# Interface edits in a minibinder against HisIE

The starting design is a helical minibinder of 90 residues, modelled against the histidine biosynthesis bifunctional protein HisIE. All structures and binding outcomes here are computed predictions, and none has been measured in an experiment.

Target sequence, possibly a single domain of the protein: MEKKVQIDFGKTDGLVAGIVQDATTGEILMLGFLNEVSYQKTLESGFVTFWSRSRQKLWMKGETSGNRLRVVTAATDCDNDALLFRVHVEGDGLVCHEGTVSCFTKPIMEVETAGVNDGK

Starting design: GNANANAAGVPPSDDFKDMLGELATLFRELKAKYPGLSDDQILRIFDQQHPKFTSDLIEAMEEEPSFAGLNPALREALRLAQLLKRLRAQ

In silico complex, binder last:
């Protein structure tokens, strides 16, 4: 497999956002940040590994629980400054620390179907 | 208790909350695997299996300015993290 795409870590203090999507369901599971070292670790291990800004350390998601994010595909955007990992979640399949599949569980806005208006 | 007057409330970093979630997940799995063991015994197994994570968790916990805004599951995980730190110091 080619790894010839060069990720642009130069725009945000050496970090790029990594979006994690369930490869089977298409659900967006979480977002985290990678630097070049964690990106290379992700490619080498096959498991999504983030960079902890506050701790200045690598952190492989799920490494201790066994709920690792096994990479099925990896892609970057048109500017090479964001990553999309399609993954198979190992273990019990729960990604969020609240015990949910996805971290995106708090609605901000929902557009009502059928455009309900009061007809006034 | 100790935080009732401190609702000025800087929430913990997302990185730390993720570490608490990891602890919570594994603790739950270990309790299911070893239902007769106490919390202390489970956490000693956790530390023995994952000593670097335990060190990183304790360090991260010590660096957080507050623990405001944790949901109940993460607050229980924080209690377990604090217990794990105490067990490590023995």
């Amino acid at each position: 497999m080619e790894k010839k795409v060069q990720i642009d870590f130069g725009k945000t203090d050496g970090l790029v956002a990594g979006i994690v999507q369930d490869a089977t369901t298409g659900e967006i599971l979480m977002l985290g940040f990678l630097n070049e070292v964690s990106y290379q670790k992700t490619l080498e291990s096959g498991f999504v590994t983030f960079w902890s800004r506050s701790r200045q350390k690598l952190w492989m998601k799920g490494e201790t629980s066994g709920n690792r994010l096994r990479v099925v595909t990896a892609a970057t955007d048109c500017d090479n400054d964001a990553l999309l990992f399609r993954v198979h979640v190992e273990g019990d399949g729960l990604v969020c620390h609240e015990g949910t599949v996805s971290c995106f569980t708090k609605p901000i806005m929902e557009v009502e179907t059928a455009g309900v208006n009061d007809g006034k | 208790g100790n935080a009732n007057a401190n609702a000025a409330g800087v929430p913990p970093s997302d990185d730390f909350k993720d570490m608490l979630g990891e602890l919570a997940t594994l603790f739950r799995e270990l309790k299911a695997k070893y239902p007769g063991l106490s919390d202390d015994q489970i956490l000693r197994i956790f530390d023995q299996q994952h000593p670097k994570f335990t060190s990183d968790l304790i360090e991260a916990m010590e660096e957080e300015p507050s623990f405001a805004g944790l949901n109940p599951a993460l607050r229980e995980a924080l209690r377990l993290a604090q217990l794990l730190k105490r067990l490590r110091a023995q």

Helix 1 of the binder lies across the site. Its D15 hydrogen bonds to target S52, its K17 and D18 rest on target H97 and W59, and its E22, T25 and L26 meet the target loop running from G62 to S65. Binder H50 and F53 touch T64 in the same target loop. Along helix 3, binder D56 and E59 form salt bridges with target K57, while binder N71 and L74, around the start of helix 4, reach target E98 and H97.

Each mutant is made from, and compared with, the working design, meaning the best design up to that point. Initially this is the starting design.

## Helices 1 and 3 against the target's strands and loops

D18I+E22L is predicted to impair binding severely. In the working design, binder D18 lies against target W59, and binder E22 touches target G62 and hydrogen bonds to S65. With both acids replaced by hydrophobic side chains, the binder can no longer be placed reliably. Leucine cannot supply the hydrogen bond, which is a plausible cause, although the effects of the two edits cannot be separated.

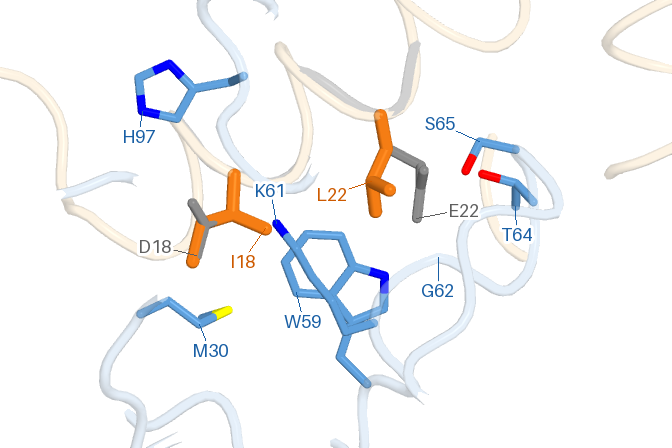
D18I+E22L laid onto the earlier design's pose near target W59, K61, G62 and S65, with old side chains in gray, new ones in orange and target residues in blue. Dashes in these pictures mark polar contacts in a single prediction; only those that persist from model to model count as bonds in the text.

H50Y scores level with the working design and is not kept. Both rings rest against target T64 from this binder loop, so tyrosine seems to do the same job as histidine. Elsewhere, binder T25 leaves target S65, and target K57 loses both its salt bridge to binder D56 and its like-charge approach to binder K52, changes that may offset one another.

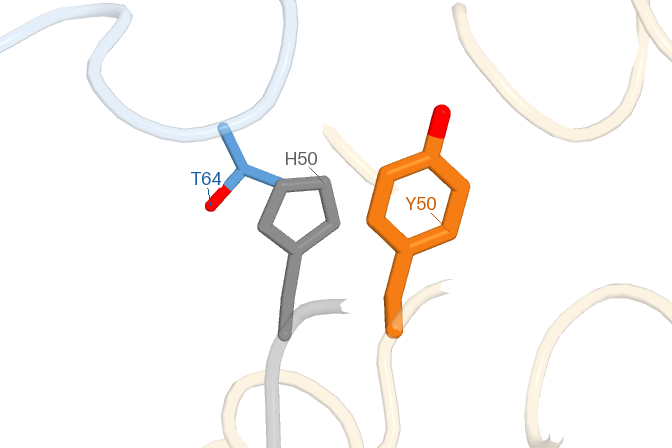
H50Y beside target T64.

H50A+D56E is computed to be unfavorable. Alanine removes the binder ring that touches target T64, and glutamate lengthens the helix 3 acid that pairs with target K57. The mutant has no dependable pose, leaving it unclear whether lost packing, a displaced charge or both are responsible.

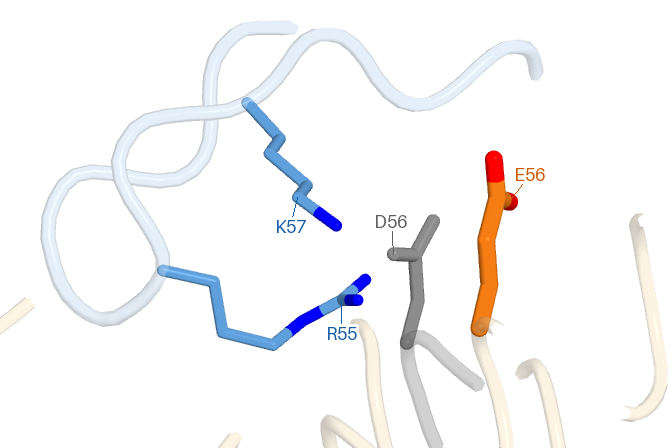
The D56E edit with target R55 and K57.

E22K comes out far behind in the prediction. The binder's glutamate sits against target G62 and S65 and hydrogen bonds to the serine, whereas the lysine mutant finds no well-defined position on the target. This single edit shows that position 22 is sensitive in its own right, probably because the loop suits a hydrogen bond acceptor and lysine offers a longer, positively charged donor.

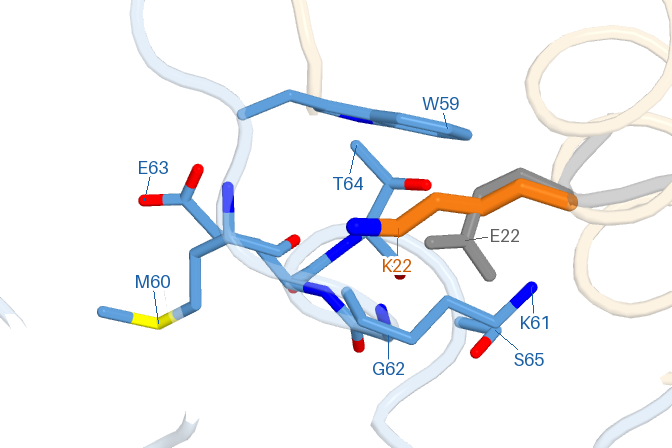
E22K laid onto the earlier design's pose, with target residues W59 through S65.

K17Y is predicted to be tolerated, with no real gain, so lysine stays. Either side chain leans from helix 1 onto target H97, and the mutant adds a hydrogen bond between binder S13 and target S54. The histidine appears to accept an aromatic ring as readily as the aliphatic stem of a lysine.

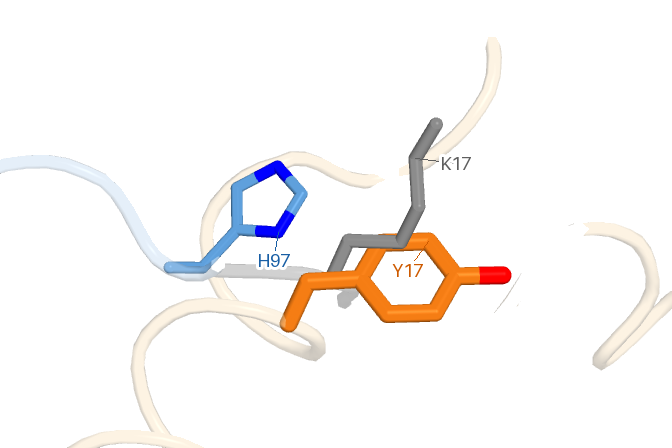
K17Y next to target H97.

D18V+R28S scores far below the working design. Binder D18 originally contacts target W59, while binder R28 has no lasting contact with the target, and after the edits the placement of the binder is uncertain. Both mutants that make position 18 hydrophobic fare badly, which suggests a role for the aspartate. Each carries a second edit, however, and here valine and serine could also destabilize helix 1.

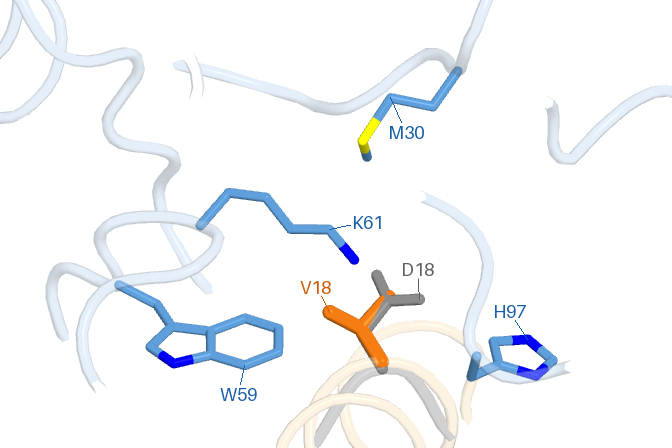
D18V laid onto the earlier design's pose, near target M30, W59, K61 and H97.

E29D makes little difference to the prediction and is not carried forward. The helix 1 glutamate lies close to another acid, target D92, and the shorter aspartate draws away without finding a new partner. Any repulsion relieved in this way is presumably weak.

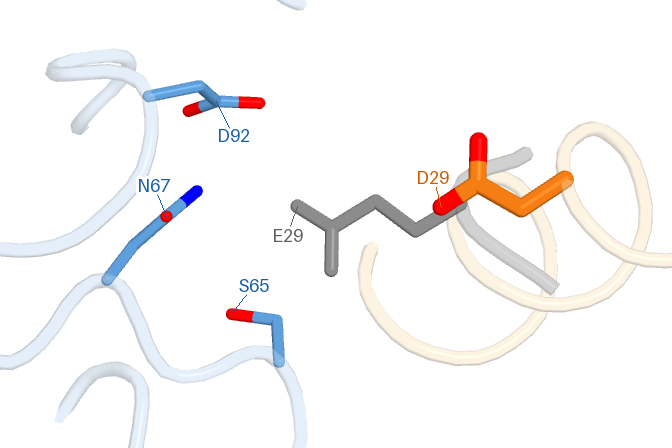
E29D with target S65, N67 and D92.

D15H is predicted to improve binding greatly, and the mutant becomes the working design. The binder's aspartate contacts only target S52. Histidine gives up the hydrogen bond to that serine but still lies against it, extends over target R55 and W59, and hydrogen bonds to R55. The like-charge approach of binder K52 to target K57 also disappears. A flat, polar ring suits arginine and tryptophan neighbors, and its broader packing is a likely source of the gain.

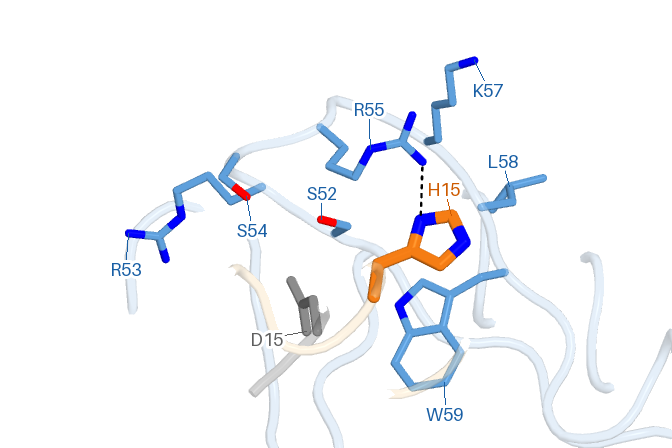
D15H among target S52, R55, W59 and neighboring residues.

## The target loop from G62 to S65

F53L is computed to be strongly unfavorable. Leucine on helix 3 still touches target T64, as phenylalanine does, but contacts shift elsewhere. Binder H15 switches its hydrogen bond from target R55 to S52, binder D14 and D18 gain interactions with target W59, and binder N71 stops packing against target E98. These shifts do not explain so large a loss. The aromatic ring may fill space or support the binder's fold in a way that leucine cannot.

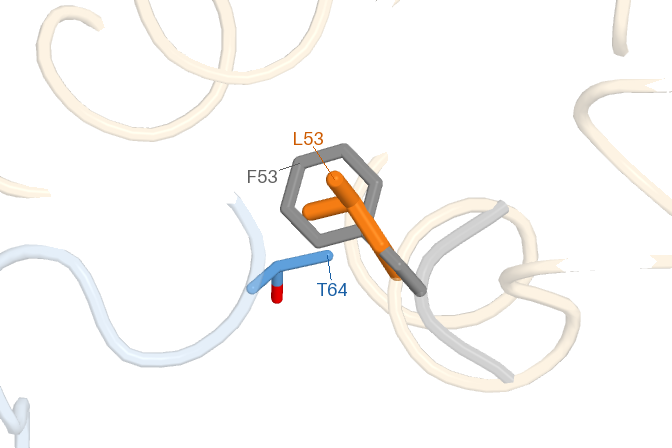
F53L beside target T64.

E22D comes out behind in the prediction, despite conserving the charge. In the working design, binder E22 hydrogen bonds to the backbone of target T64 and S65 as well as to the S65 side chain. Aspartate keeps the side-chain bond but loses the backbone bonds and the contact with target G62. Being a methylene shorter, it probably cannot reach far enough into the loop.

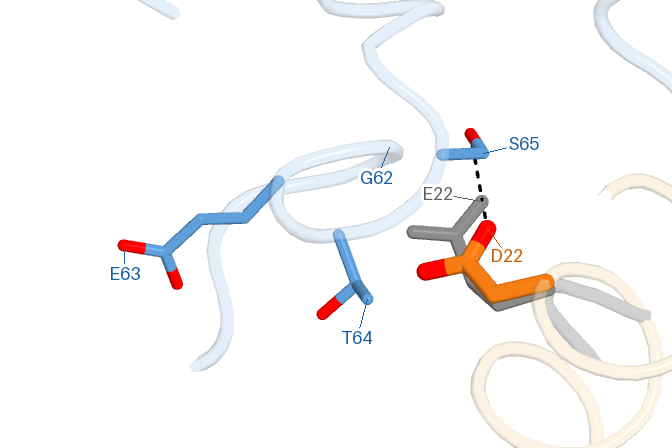
E22D at the target loop of G62, E63, T64 and S65.

L26V is predicted to be advantageous and joins D15H in the working design. Valine on helix 1 meets the same target residues as leucine, T64 and S65. Farther away, binder D14 gains packing and binder D18 a hydrogen bond with target W59, while binder H15 trades its bond to target R55 for one to S52. Much the same shifts accompany the damaging F53L, so they are unlikely to account for the gain alone. The smaller side chain may simply let the helix sit more comfortably against the loop.

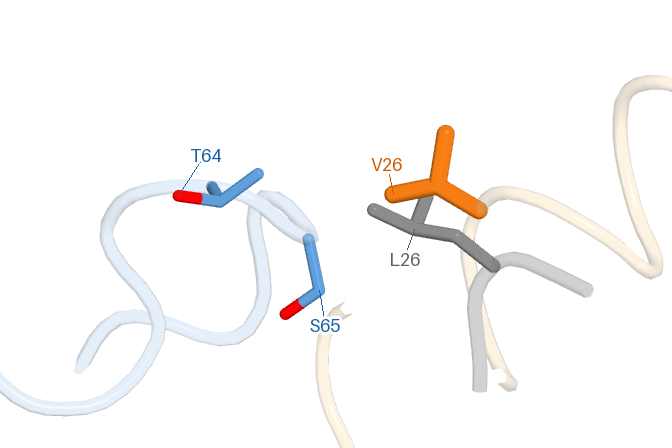
L26V facing target T64 and S65.

E22D, now made alongside V26, scores far below the working design. In this background the binder's glutamate hydrogen bonds to the backbone of target E63, T64 and S65 and to the serine hydroxyl. Aspartate only grazes the loop, and the newly gained interactions of binder D14 and D18 with target W59 vanish. The larger penalty suggests that the seating of helix 1 now depends even more on the reach of glutamate.

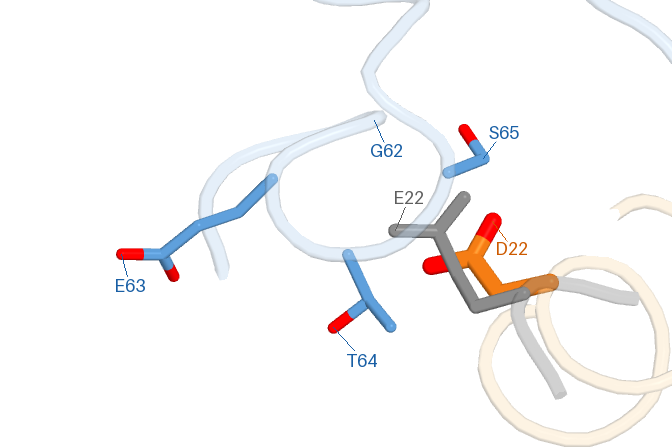
E22D with target residues G62 through S65.

M19I+E22H is predicted to be highly damaging, and it yields no trustworthy pose. Binder M19 only brushes target R55 beforehand, whereas binder E22 holds the hydrogen bond network in the target loop. Loss of the carboxylate is the likelier cause, given the other edits at position 22, but a contribution from isoleucine cannot be excluded.

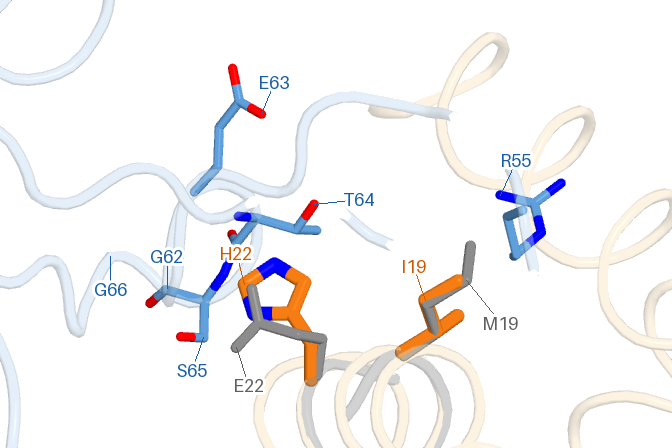
M19I+E22H laid onto the earlier design's pose, with target R55 and the loop from G62 to G66.

## The target patches around W59 and E98

H15V+N71H is computed to be unfavorable. Valine at binder position 15 stays against target S52 and W59 but loses the hydrogen bond to S52 and the contact with target R55, which binder M19 now meets. Binder D14 also leaves target W59. In the binder loop, H71 touches target E98 without the hydrogen bond that asparagine makes. Each edit removes a polar interaction, so either could be responsible.

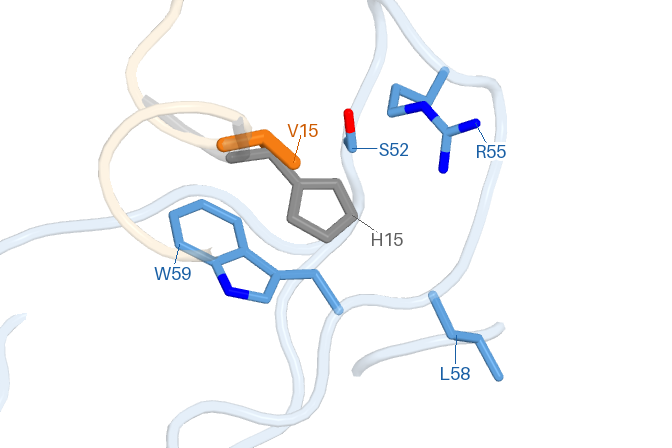
The H15V edit with target S52, R55, L58 and W59.

N71S+A73R comes out ahead in the prediction, and both edits enter the working design. Serine preserves the hydrogen bond from the binder loop to target E98. On helix 4, where alanine makes no regular contact, R73 hydrogen bonds to the backbone of target H97 and lies along E98 and G99. Binder L74 also gains contact with target E98. The long arginine plausibly helps by extending the interface, though neither edit is tested alone.

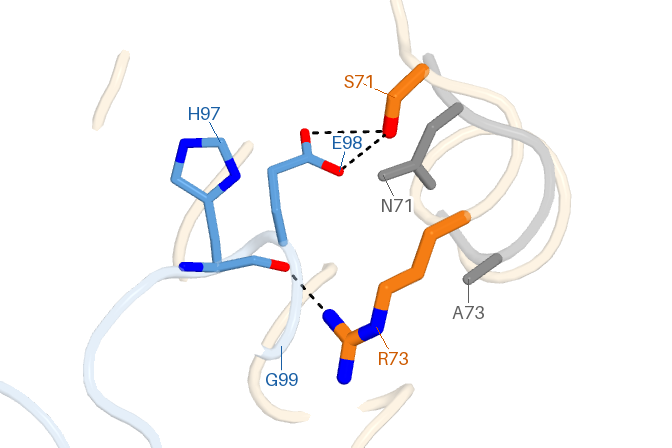
N71S+A73R beside target H97, E98 and G99.

H15Q is predicted to impair binding. Glutamine touches target S52, R55 and W59 just as histidine does, and it makes a hydrogen bond to S52 that histidine lacks in the current working design. The contacts therefore do not explain the loss. Since aspartate also bonds to S52 and also trails histidine, the shape of the ring may matter more than that bond.

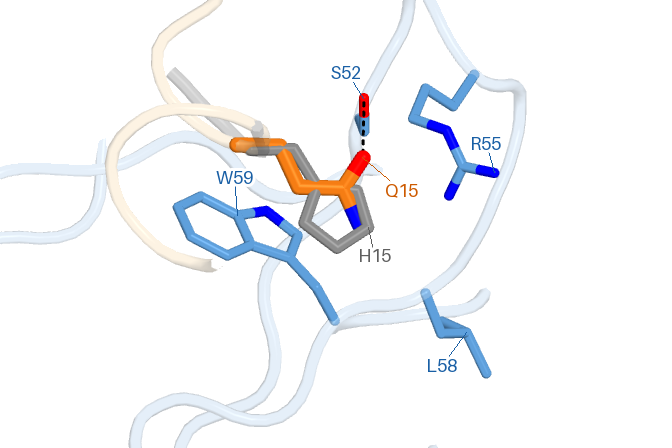
H15Q among target S52, R55, L58 and W59.

## Binder helices 3 and 4

Q82R is computed to be neutral and is not adopted. Neither side chain at this helix 4 position makes a persistent contact with the target, so the added positive charge apparently has nothing to engage.

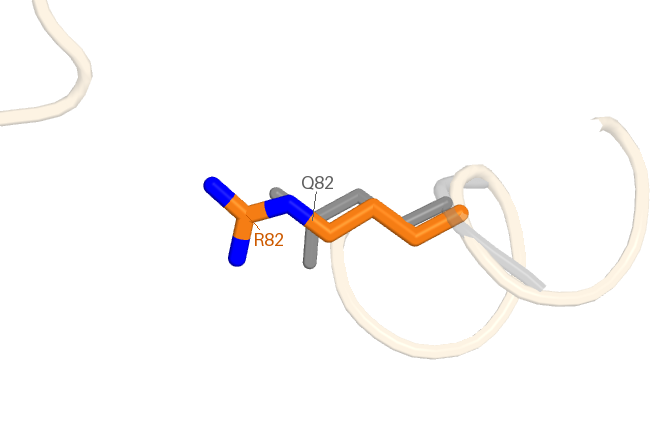
Q82R, with no target residue near enough to be drawn.

E59D scores about the same as the working design, which keeps its glutamate. Shortening this helix 3 acid breaks its salt bridge with target K57 and leaves only a glancing contact with target R55. The bridge seems to contribute little, perhaps because binder D56 also pairs with that lysine.

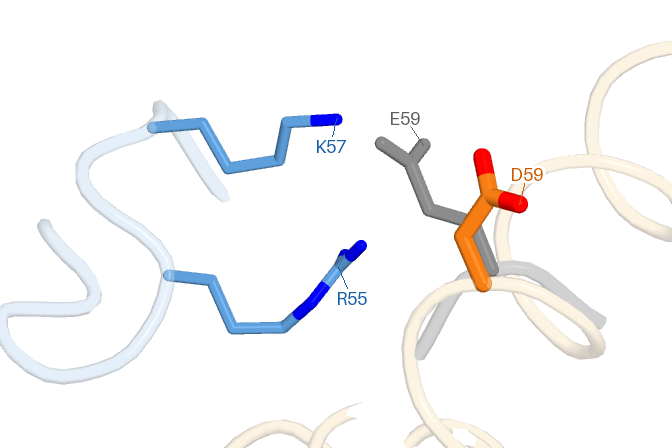
E59D near target R55 and K57.

## The whole interface

The best design overall carries D15H+L26V+N71S+A73R. It scores far above the starting design, and its interface is predicted with confidence.

Final design: GNANANAAGVPPSDHFKDMLGELATVFRELKAKYPGLSDDQILRIFDQQHPKFTSDLIEAMEEEPSFAGLSPRLREALRLAQLLKRLRAQ

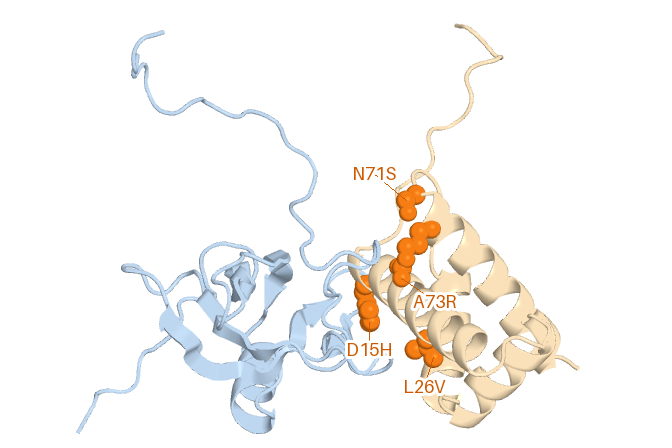
The final complex, with the target in pale blue, the binder in pale orange and the side chains that differ from the start as orange spheres.

Against this target, the predictions most clearly favor a glutamate at binder position 22, long enough to hydrogen bond to the backbone of target E63, T64 and S65. Around that loop they prefer valine to leucine at binder position 26, and phenylalanine to leucine at position 53. At binder position 15 they favor histidine, whose ring spans target S52, R55 and W59, over aspartate or glutamine. Binder S71 and R73 are favored as a pair, engaging the target loop from H97 to G99. Binder D18, which ends up against target W59 and in a salt bridge with K61, appears worth keeping, although it is never edited alone.

The predictions are largely indifferent to the single edits tried at binder positions 17, 29, 50, 59 and 82. What they argue against is shortening E22 or reversing its charge, giving up the rings at positions 15 and 53, and, on the weaker evidence of paired edits, making position 18 or 22 hydrophobic or combining H50A with D56E.